An arginine, long and positively charged, projected from one of the strands that formed the binding site on SoxY, the thiosulfate oxidation carrier protein of Paracoccaceae. Near it lay small nonpolar side chains, further arginines and a strand edge open to backbone pairing.

The target sequence was: MLTRRGVMELGLACSVAALLPWRAGAEVPTLDEMRQAFTSGAATEAGGLELNITELAENGASVPVELRAPEGAVALMMLMPGNFQPHAFTARFGPAAGSPRLATRIRLAQSQEVIALAEMADGRFLEARKHVDVTLGGCITG

The starting minibinder, 64 residues long, was: GSPYYNFKLKLRNDDGNEIELFIPIEPEEDPEEIRKEYVEEFKEQLREQGLNPDVKYDSEFEKQ

Here is the predicted structure of the unmutated complex.
Amino acid sequence: MLTRRGVMELGLACSVAALLPWRAGAEVPTLDEMRQAFTSGAATEAGGLELNITELAENGASVPVELRAPEGAVALMMLMPGNFQPHAFTARFGPAAGSPRLATRIRLAQSQEVIALAEMADGRFLEARKHVDVTLGGCITG
Amino acid sequence: GSPYYNFKLKLRNDDGNEIELFIPIEPEEDPEEIRKEYVEEFKEQLREQGLNPDVKYDSEFEKQ
Repeated sequence: MLTRRGVMELGLACSVAALLPWRAGAEVPTLDEMRQAFTSGAATEAGGLELNITELAENGASVPVELRAPEGAVALMMLMPGNFQPHAFTARFGPAAGSPRLATRIRLAQSQEVIALAEMADGRFLEARKHVDVTLGGCITG
Repeated sequence: GSPYYNFKLKLRNDDGNEIELFIPIEPEEDPEEIRKEYVEEFKEQLREQGLNPDVKYDSEFEKQ
């Protein structure tokens, strides 16, 4: 088992069409580019997607967040508009995922309204937003 | 060049529960620590649902 190195083979990049902005040669995507890539321009609706994150992050370097989507969600995306690079992650769930949810930590450079998106199997997109005040920003570079 | 790399991480158990993640990585971030955090969170979610918590992973690191 390779324990400490992420040895990568680029041949698998073609297996996830929804993340095409991440192909080699792409620059840092803007917020609008990430949203467009995820939704294909479809409108989003409020309700159904739970975004659990603190209202006040004393240290933005490692902020816990949990997304919970209703049954039938196939993907989640987390966006941080106040960061230079606004994409926290995209997650796609396999068919046996049950009730989709993801708990992780994100880096917030400053106080901002974070955005969560969910793709539903029936073609709808859900959106949740929450404002987070950040005392110490989590900017690593510069 | 881009100051970021894309980290693709696929987590699964032997019973077909699977999540595939695409995570932009900042230059100072360690992909191994990121993987460990996601693996532990996925194990916990599987346990809470009464599912097999024995998580296997496959990862790719895309250069820009």

Every structure here was modelled, and every verdict on binding came from prediction rather than measurement.

At the start, the binder's second strand paired with the target's edge, E18, E20 and F22 making backbone hydrogen bonds to target G94, R92 and T90. Its helix laid Y38, E41, Q45 and E48 along target residues R101 to T104, while loop residue E29 reached target R107. Each candidate was made from, and compared with, the current lead, initially this starting design.

Y38L+S59V was a poorer predicted binder and was set aside. Binder Y38 had rested against target L102 and T104 and hydrogen-bonded to T104, whereas leucine, shorter and without a hydroxyl, only grazed T104. The binder shifted, and its I19 lost contact with target A91. Since position 59 made no lasting contact in either form, the missing tyrosine was the likelier cause.

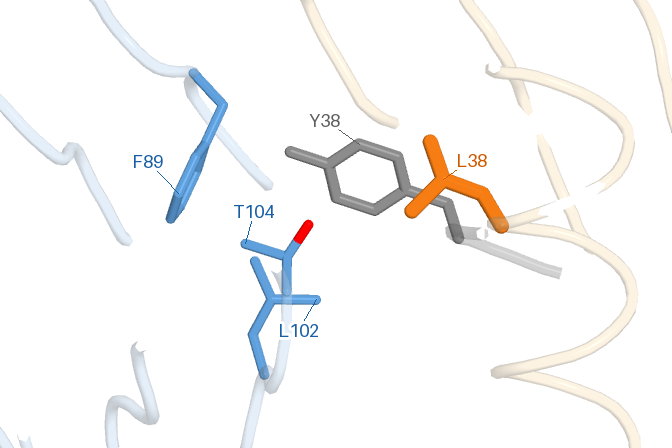
Y38L beside target F89, L102 and T104, with the old side chain in gray, the new one in orange and target residues in blue. These views use one predicted model apiece and draw its polar contacts as dashes; the text counts only contacts that most of the models share.

E29A+E41R left predicted binding about the same. Alanine gave up the loop's salt bridge to target R107. On the helix, R41 traded contact with target A103 for T104 and came near the like charge of R105. Binder Q45 gained a hydrogen bond to the backbone of target R101, which may have offset these apparent costs.

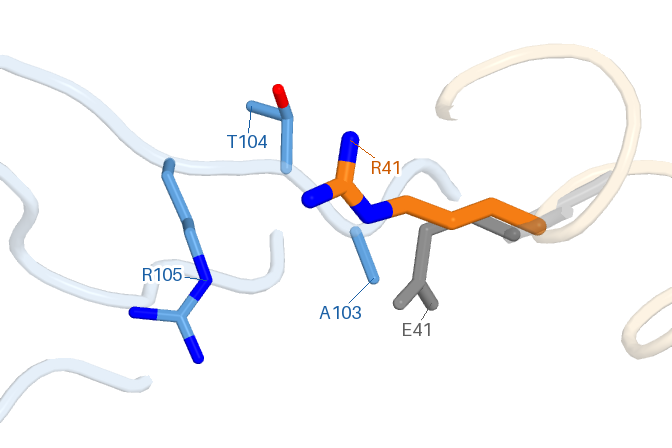
E41R with target A103, T104 and R105.

The calculation neither favored nor disfavored K8Q+Q45W. Where Q45 had leaned on target R101, the broad tryptophan ring also covered F93 and L102, and the residue hydrogen-bonded to the R101 backbone. Q8, in the first strand, merely brushed target W22. The binder sat in a different pose, and the wider contact brought no net gain.

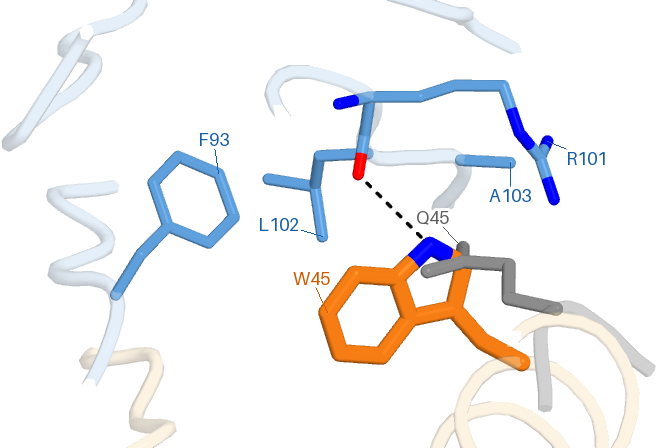
Q45W among target F93, R101, L102 and A103.

E32V+Q49A+Y57F was predicted to be harmless, though no help. Binder positions 32 and 57 stayed out of contact, and alanine removed only the faint touch of Q49 on target A97 and S99. As the binder shifted, its Y4 left target Q85 and its E48 lost the salt bridge to target R101, suggesting that neither contact was indispensable.

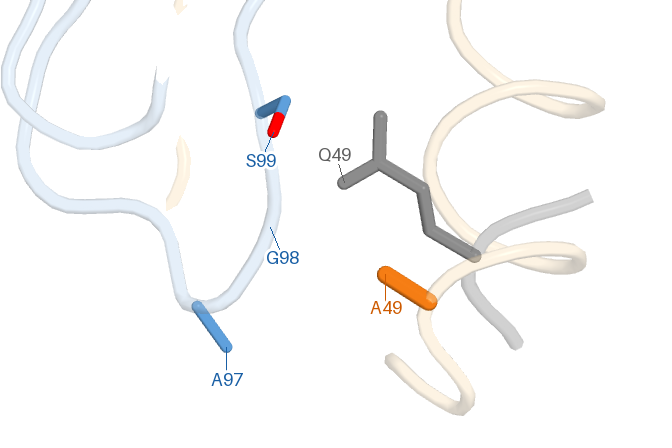
Q49A near target A97, G98 and S99.

With E32M+E41T+E62H, the prediction again hardly moved. Threonine lay against target A103 as E41 had, and the other changes were off the interface. Binder Q45 and Q49 picked up hydrogen bonds to the target backbone at R101 and S99, without evident benefit.

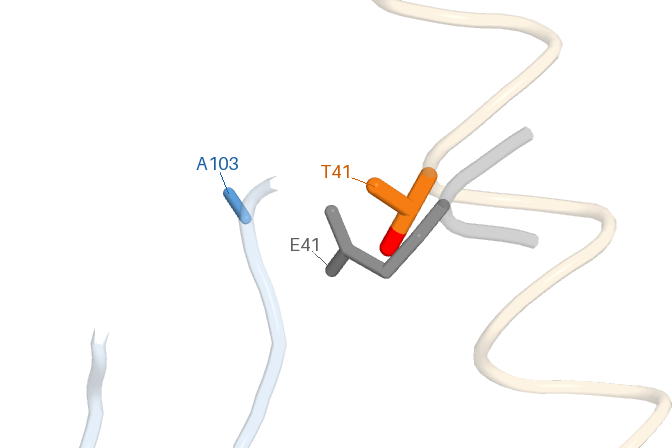
E41T next to target A103.

Q45R+E48R was predicted to destabilize the complex severely. R45 found new contacts, meeting target F93 and bonding to the backbone of S99 and R101. R48, however, replaced a salt bridge to target R101 with a positive charge beside it. Simply losing that bridge had been tolerated earlier, so repulsion from the newly basic stretch of helix was a plausible explanation, although the two arginines were not tested separately.

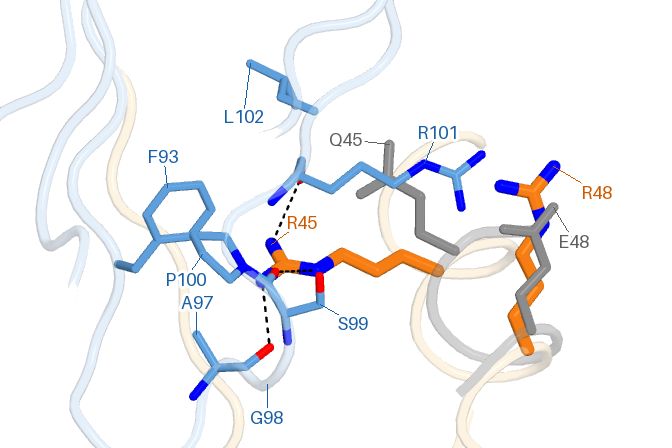
Q45R and E48R with target F93 and the stretch from A97 to L102.

F7R+F22L+F61L came out level with the current lead. Leucine at strand position 22 kept the backbone hydrogen bond to target T90 and added contact with H87, while binder positions 7 and 61 had no steady partner before or after. Strand pairing uses main-chain atoms, which probably explained why the ring at 22 could be spared.

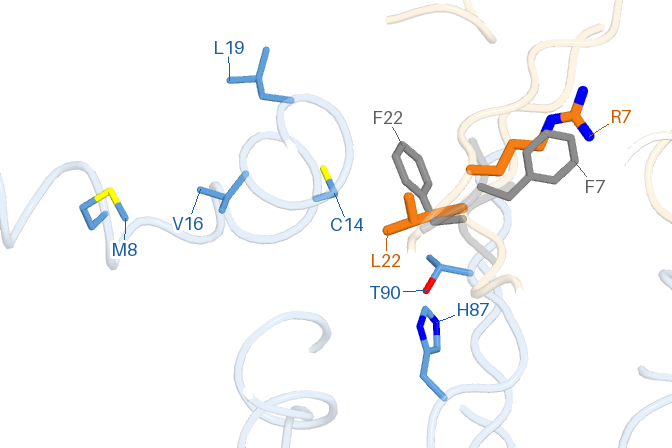
F22L and F7R, with target residues including V16, L19, H87 and T90.

F22L+I23Q made no appreciable difference to predicted binding. The binder nevertheless took another pose, in which L22 paired with the backbone of target A88 instead of T90 and touched target W22 and H87. Binder I23 had only skimmed target A88 and F89, and its replacement lay against R107.

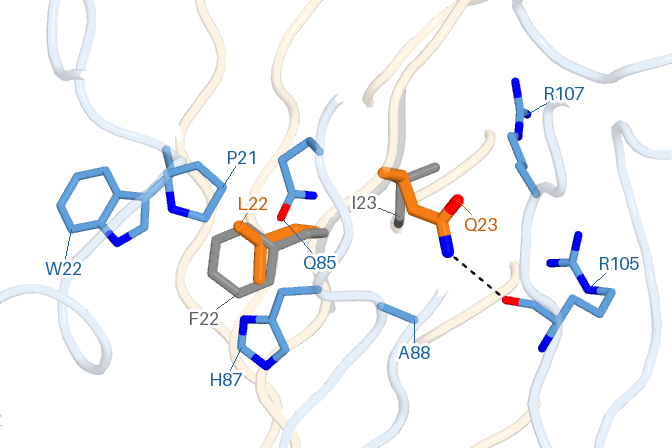
F22L and I23Q with target W22, H87, A88 and R107, the earlier binder superimposed on the new pose.

F7W+F22L+P24Y was likewise neutral in the calculation. L22 again paired with target A88 in an altered pose. P24 had sat against target Q85 and H87; tyrosine retained Q85, hydrogen-bonded to its backbone and used its own backbone to bond to target R107. W7 found no regular partner. The strand seemed able to adopt another alignment at little cost or profit.

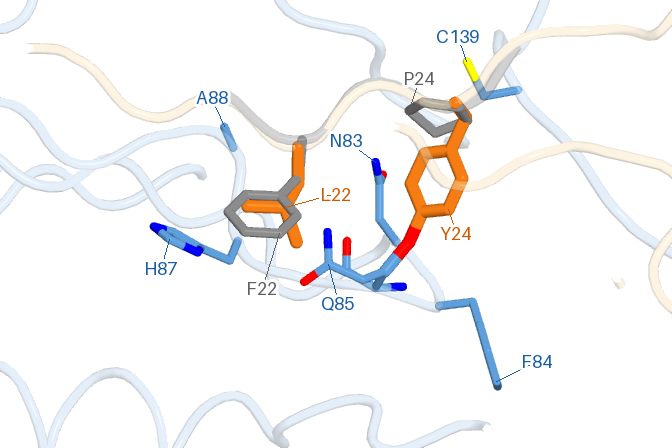
P24Y and F22L near target F84, Q85, H87 and A88, with the earlier binder overlaid on the new pose.

E29D+E32Q was neither a better nor a poorer predicted binder. Aspartate, though shorter than glutamate, preserved the salt bridge to target R107, and position 32 remained uninvolved. In the shifted pose, binder E41 formed a salt bridge with target R101, showing that an acid there could reach this arginine.

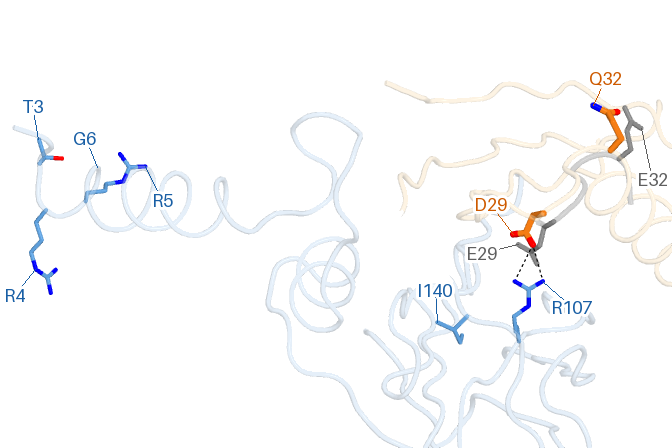
E29D and E32Q, with target residues including R4, R5, R107 and I140.

For G16E+E29Q+E32R, the predicted stability of the complex was essentially unchanged. G16 had been in glancing contact with target A96, whereas E16 paired with the backbone of target G94 in a different pose. Uncharged Q29 lost the salt bridge and scarcely reached target R107, and R32 made no lasting contact. Gain and loss may have cancelled.

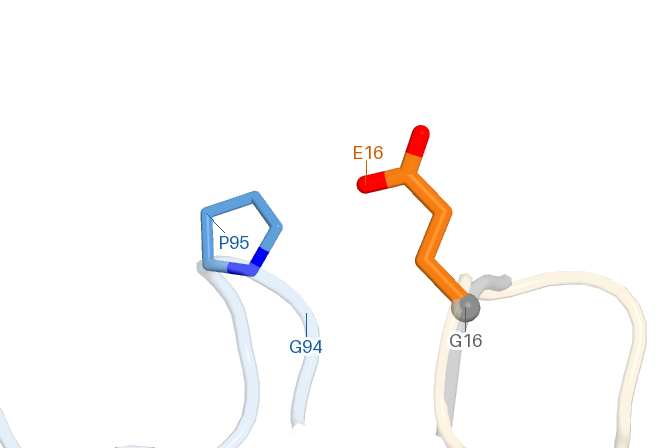
G16E by target G94 and P95, with the earlier binder placed on the new pose.

E32R+E62V was predicted to have little effect. Neither helix position 32 nor position 62 in the third strand engaged the target, before or after. The binder moved somewhat, but these sites appeared tolerant of quite different chemistry.

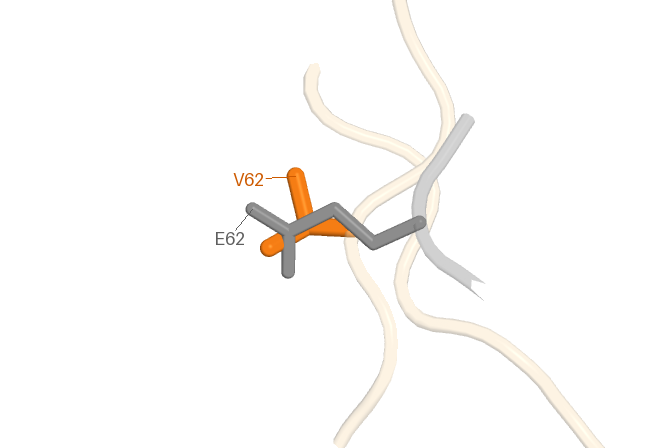
E62V, with the earlier binder overlaid on the new pose and no target residue near enough to show.

F22Y+P27W also roughly matched the current lead, still the starting design. Tyrosine kept the backbone bond to target T90 and added packing against it, while W27, in a loop where proline had made no steady contact, reached target L20. Binder Y4 gained contacts with target E27 and P29. The contacts did not explain why these additions brought no advantage.

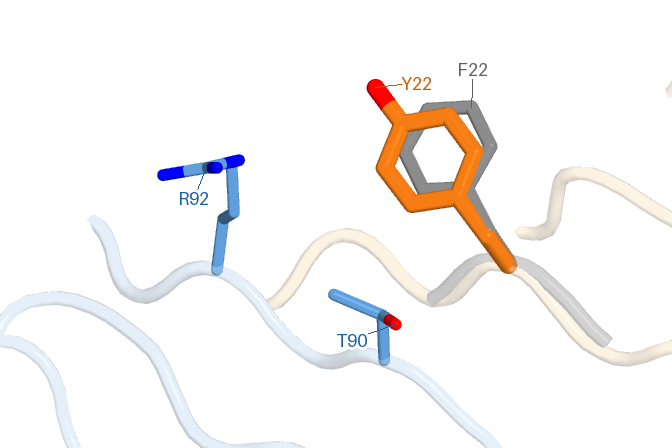
F22Y with target T90 and R92, the earlier binder superimposed on the new pose.

F22E+E41D was favored by the calculation and became the current lead. E22 maintained the backbone pairing with target T90. E41 had simply rested on target A103, but the shorter D41 also hydrogen-bonded to the A103 backbone and formed a salt bridge with target R101, while binder E48 lost its own bridge to that arginine. The new bonds pointed to D41 as the source of the gain, although the added negative charge at 22 could also have suited this arginine-rich surface.

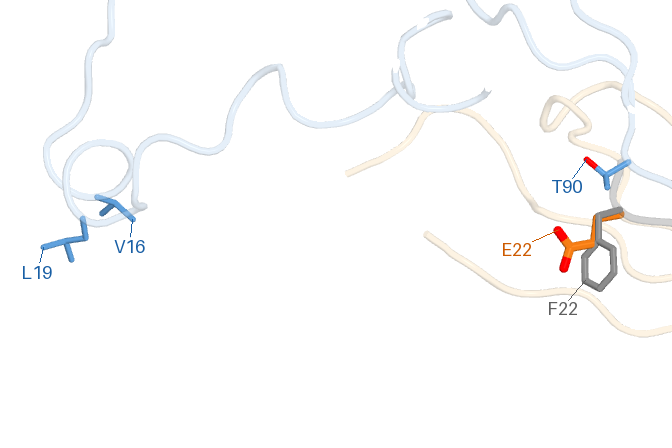
F22E with target V16, L19 and T90.

K10T+E18Y+E28D was predicted to stabilize the complex further, and all three changes were carried forward. Y18 kept the backbone bond to target G94 and settled against G94 and P95, a glycine-proline surface well suited to a flat ring. In the loop, D28 retained the contact E28 had made with target I140 and added a salt bridge to R107. Nearby, binder E26 gained contact with target C139 and a hydrogen bond to the I140 backbone. Position 10 stayed off the interface, so the benefit probably came from the ring, the loop or both.

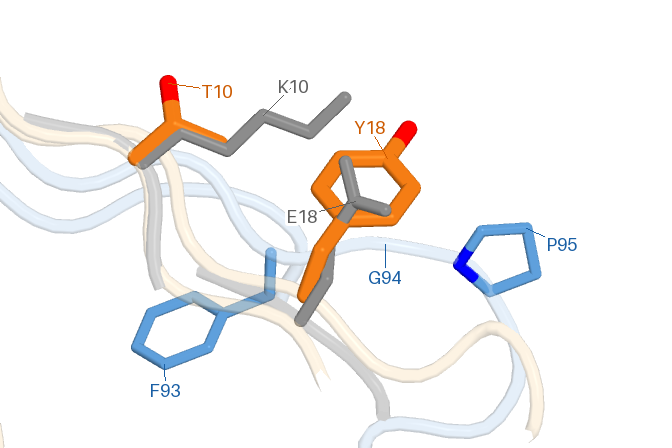
E18Y and K10T, shown with target F93, G94 and P95.

L21F+E26P+E48R was predicted to be harmful and was dropped. F21 kept the strand's contact with target A91 and extended it to L102. Proline, however, gave up the salt bridge from E26 to target R107 and its hold on C139 and I140. Binder E48, which bridged to target R101 again in the current lead, became a positive charge near target R68 and R101. Binder I19, D28 and Q49 also lost contacts. Either the loosened loop or the charge reversal could have been responsible.

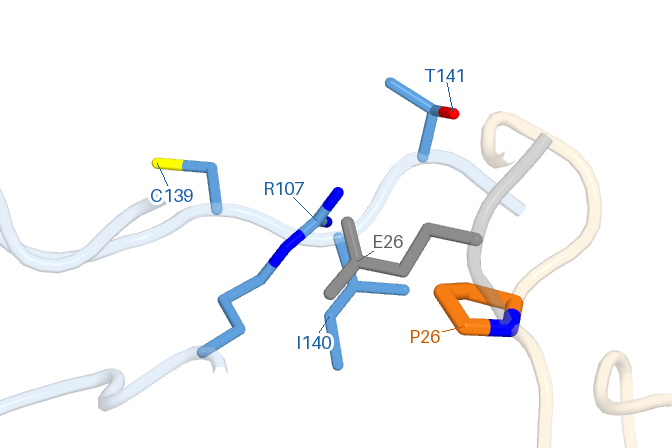
E26P beside target R107, C139, I140 and T141.

P24I+D41N+E44D was predicted to be harmless but did not displace the current lead. I24 kept the contacts with target Q85 and H87 and, having the amide hydrogen that proline lacks, could add a backbone bond to A88. N41 lost the salt bridge to target R101 yet retained the bond to the A103 backbone, and position 44 still only brushed R101. Binder E37 gained a salt bridge to target R105, and E26 a bond to the backbone of target T141. Either the charge at 41 was dispensable or these gains made up for it.

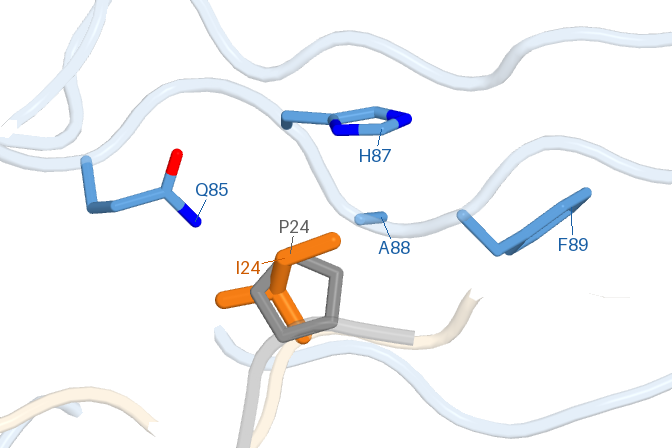
P24I with target Q85, H87, A88 and F89.

The best design overall, a better predicted binder than the start, carried K10T+E18Y+F22E+E28D+E41D: GSPYYNFKLTLRNDDGNYIELEIPIEPDEDPEEIRKEYVEDFKEQLREQGLNPDVKYDSEFEKQ

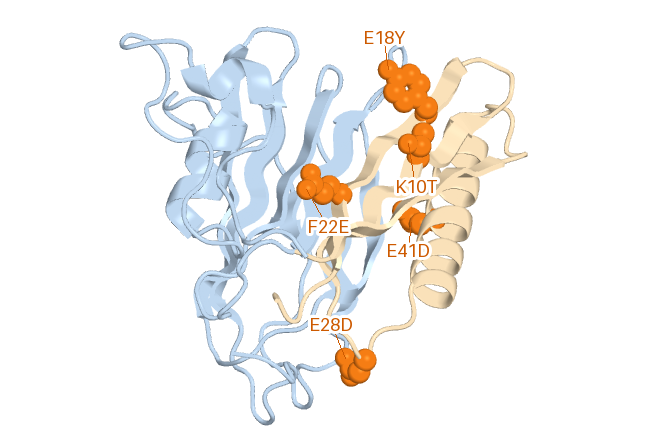
The final complex, with the target in pale blue, the binder in pale orange and the side chains that differ from the start as orange spheres.

The predictions favored a binder that paired a strand with the target's edge through the backbone of positions 18, 20 and 22, with nonpolar I19 and L21 against target A91 and I19 also against F93. Position 22 accepted aromatic, aliphatic and acidic side chains, and a tyrosine at 18, over target G94 and P95, was part of a helpful combination. The preferred binder loop was acidic at 26, 28 and 29, facing target R107, although the charge at 29 could be spared in the starting design.

On the helix, the calculation favored keeping tyrosine at 38 against target L102 and T104, with a short hydrogen-bonding side chain at 41, aspartate or asparagine, at the backbone of target A103. The changes to avoid, each inferred from combinations, were leucine at 38, proline at 26 and especially arginine at 48, beside target R101, where both candidates that placed it were poorer predicted binders. Extra bulk at 27 or 45 brought no predicted reward. What this target appeared to want was backbone pairing and close packing, with acids positioned to meet its arginines.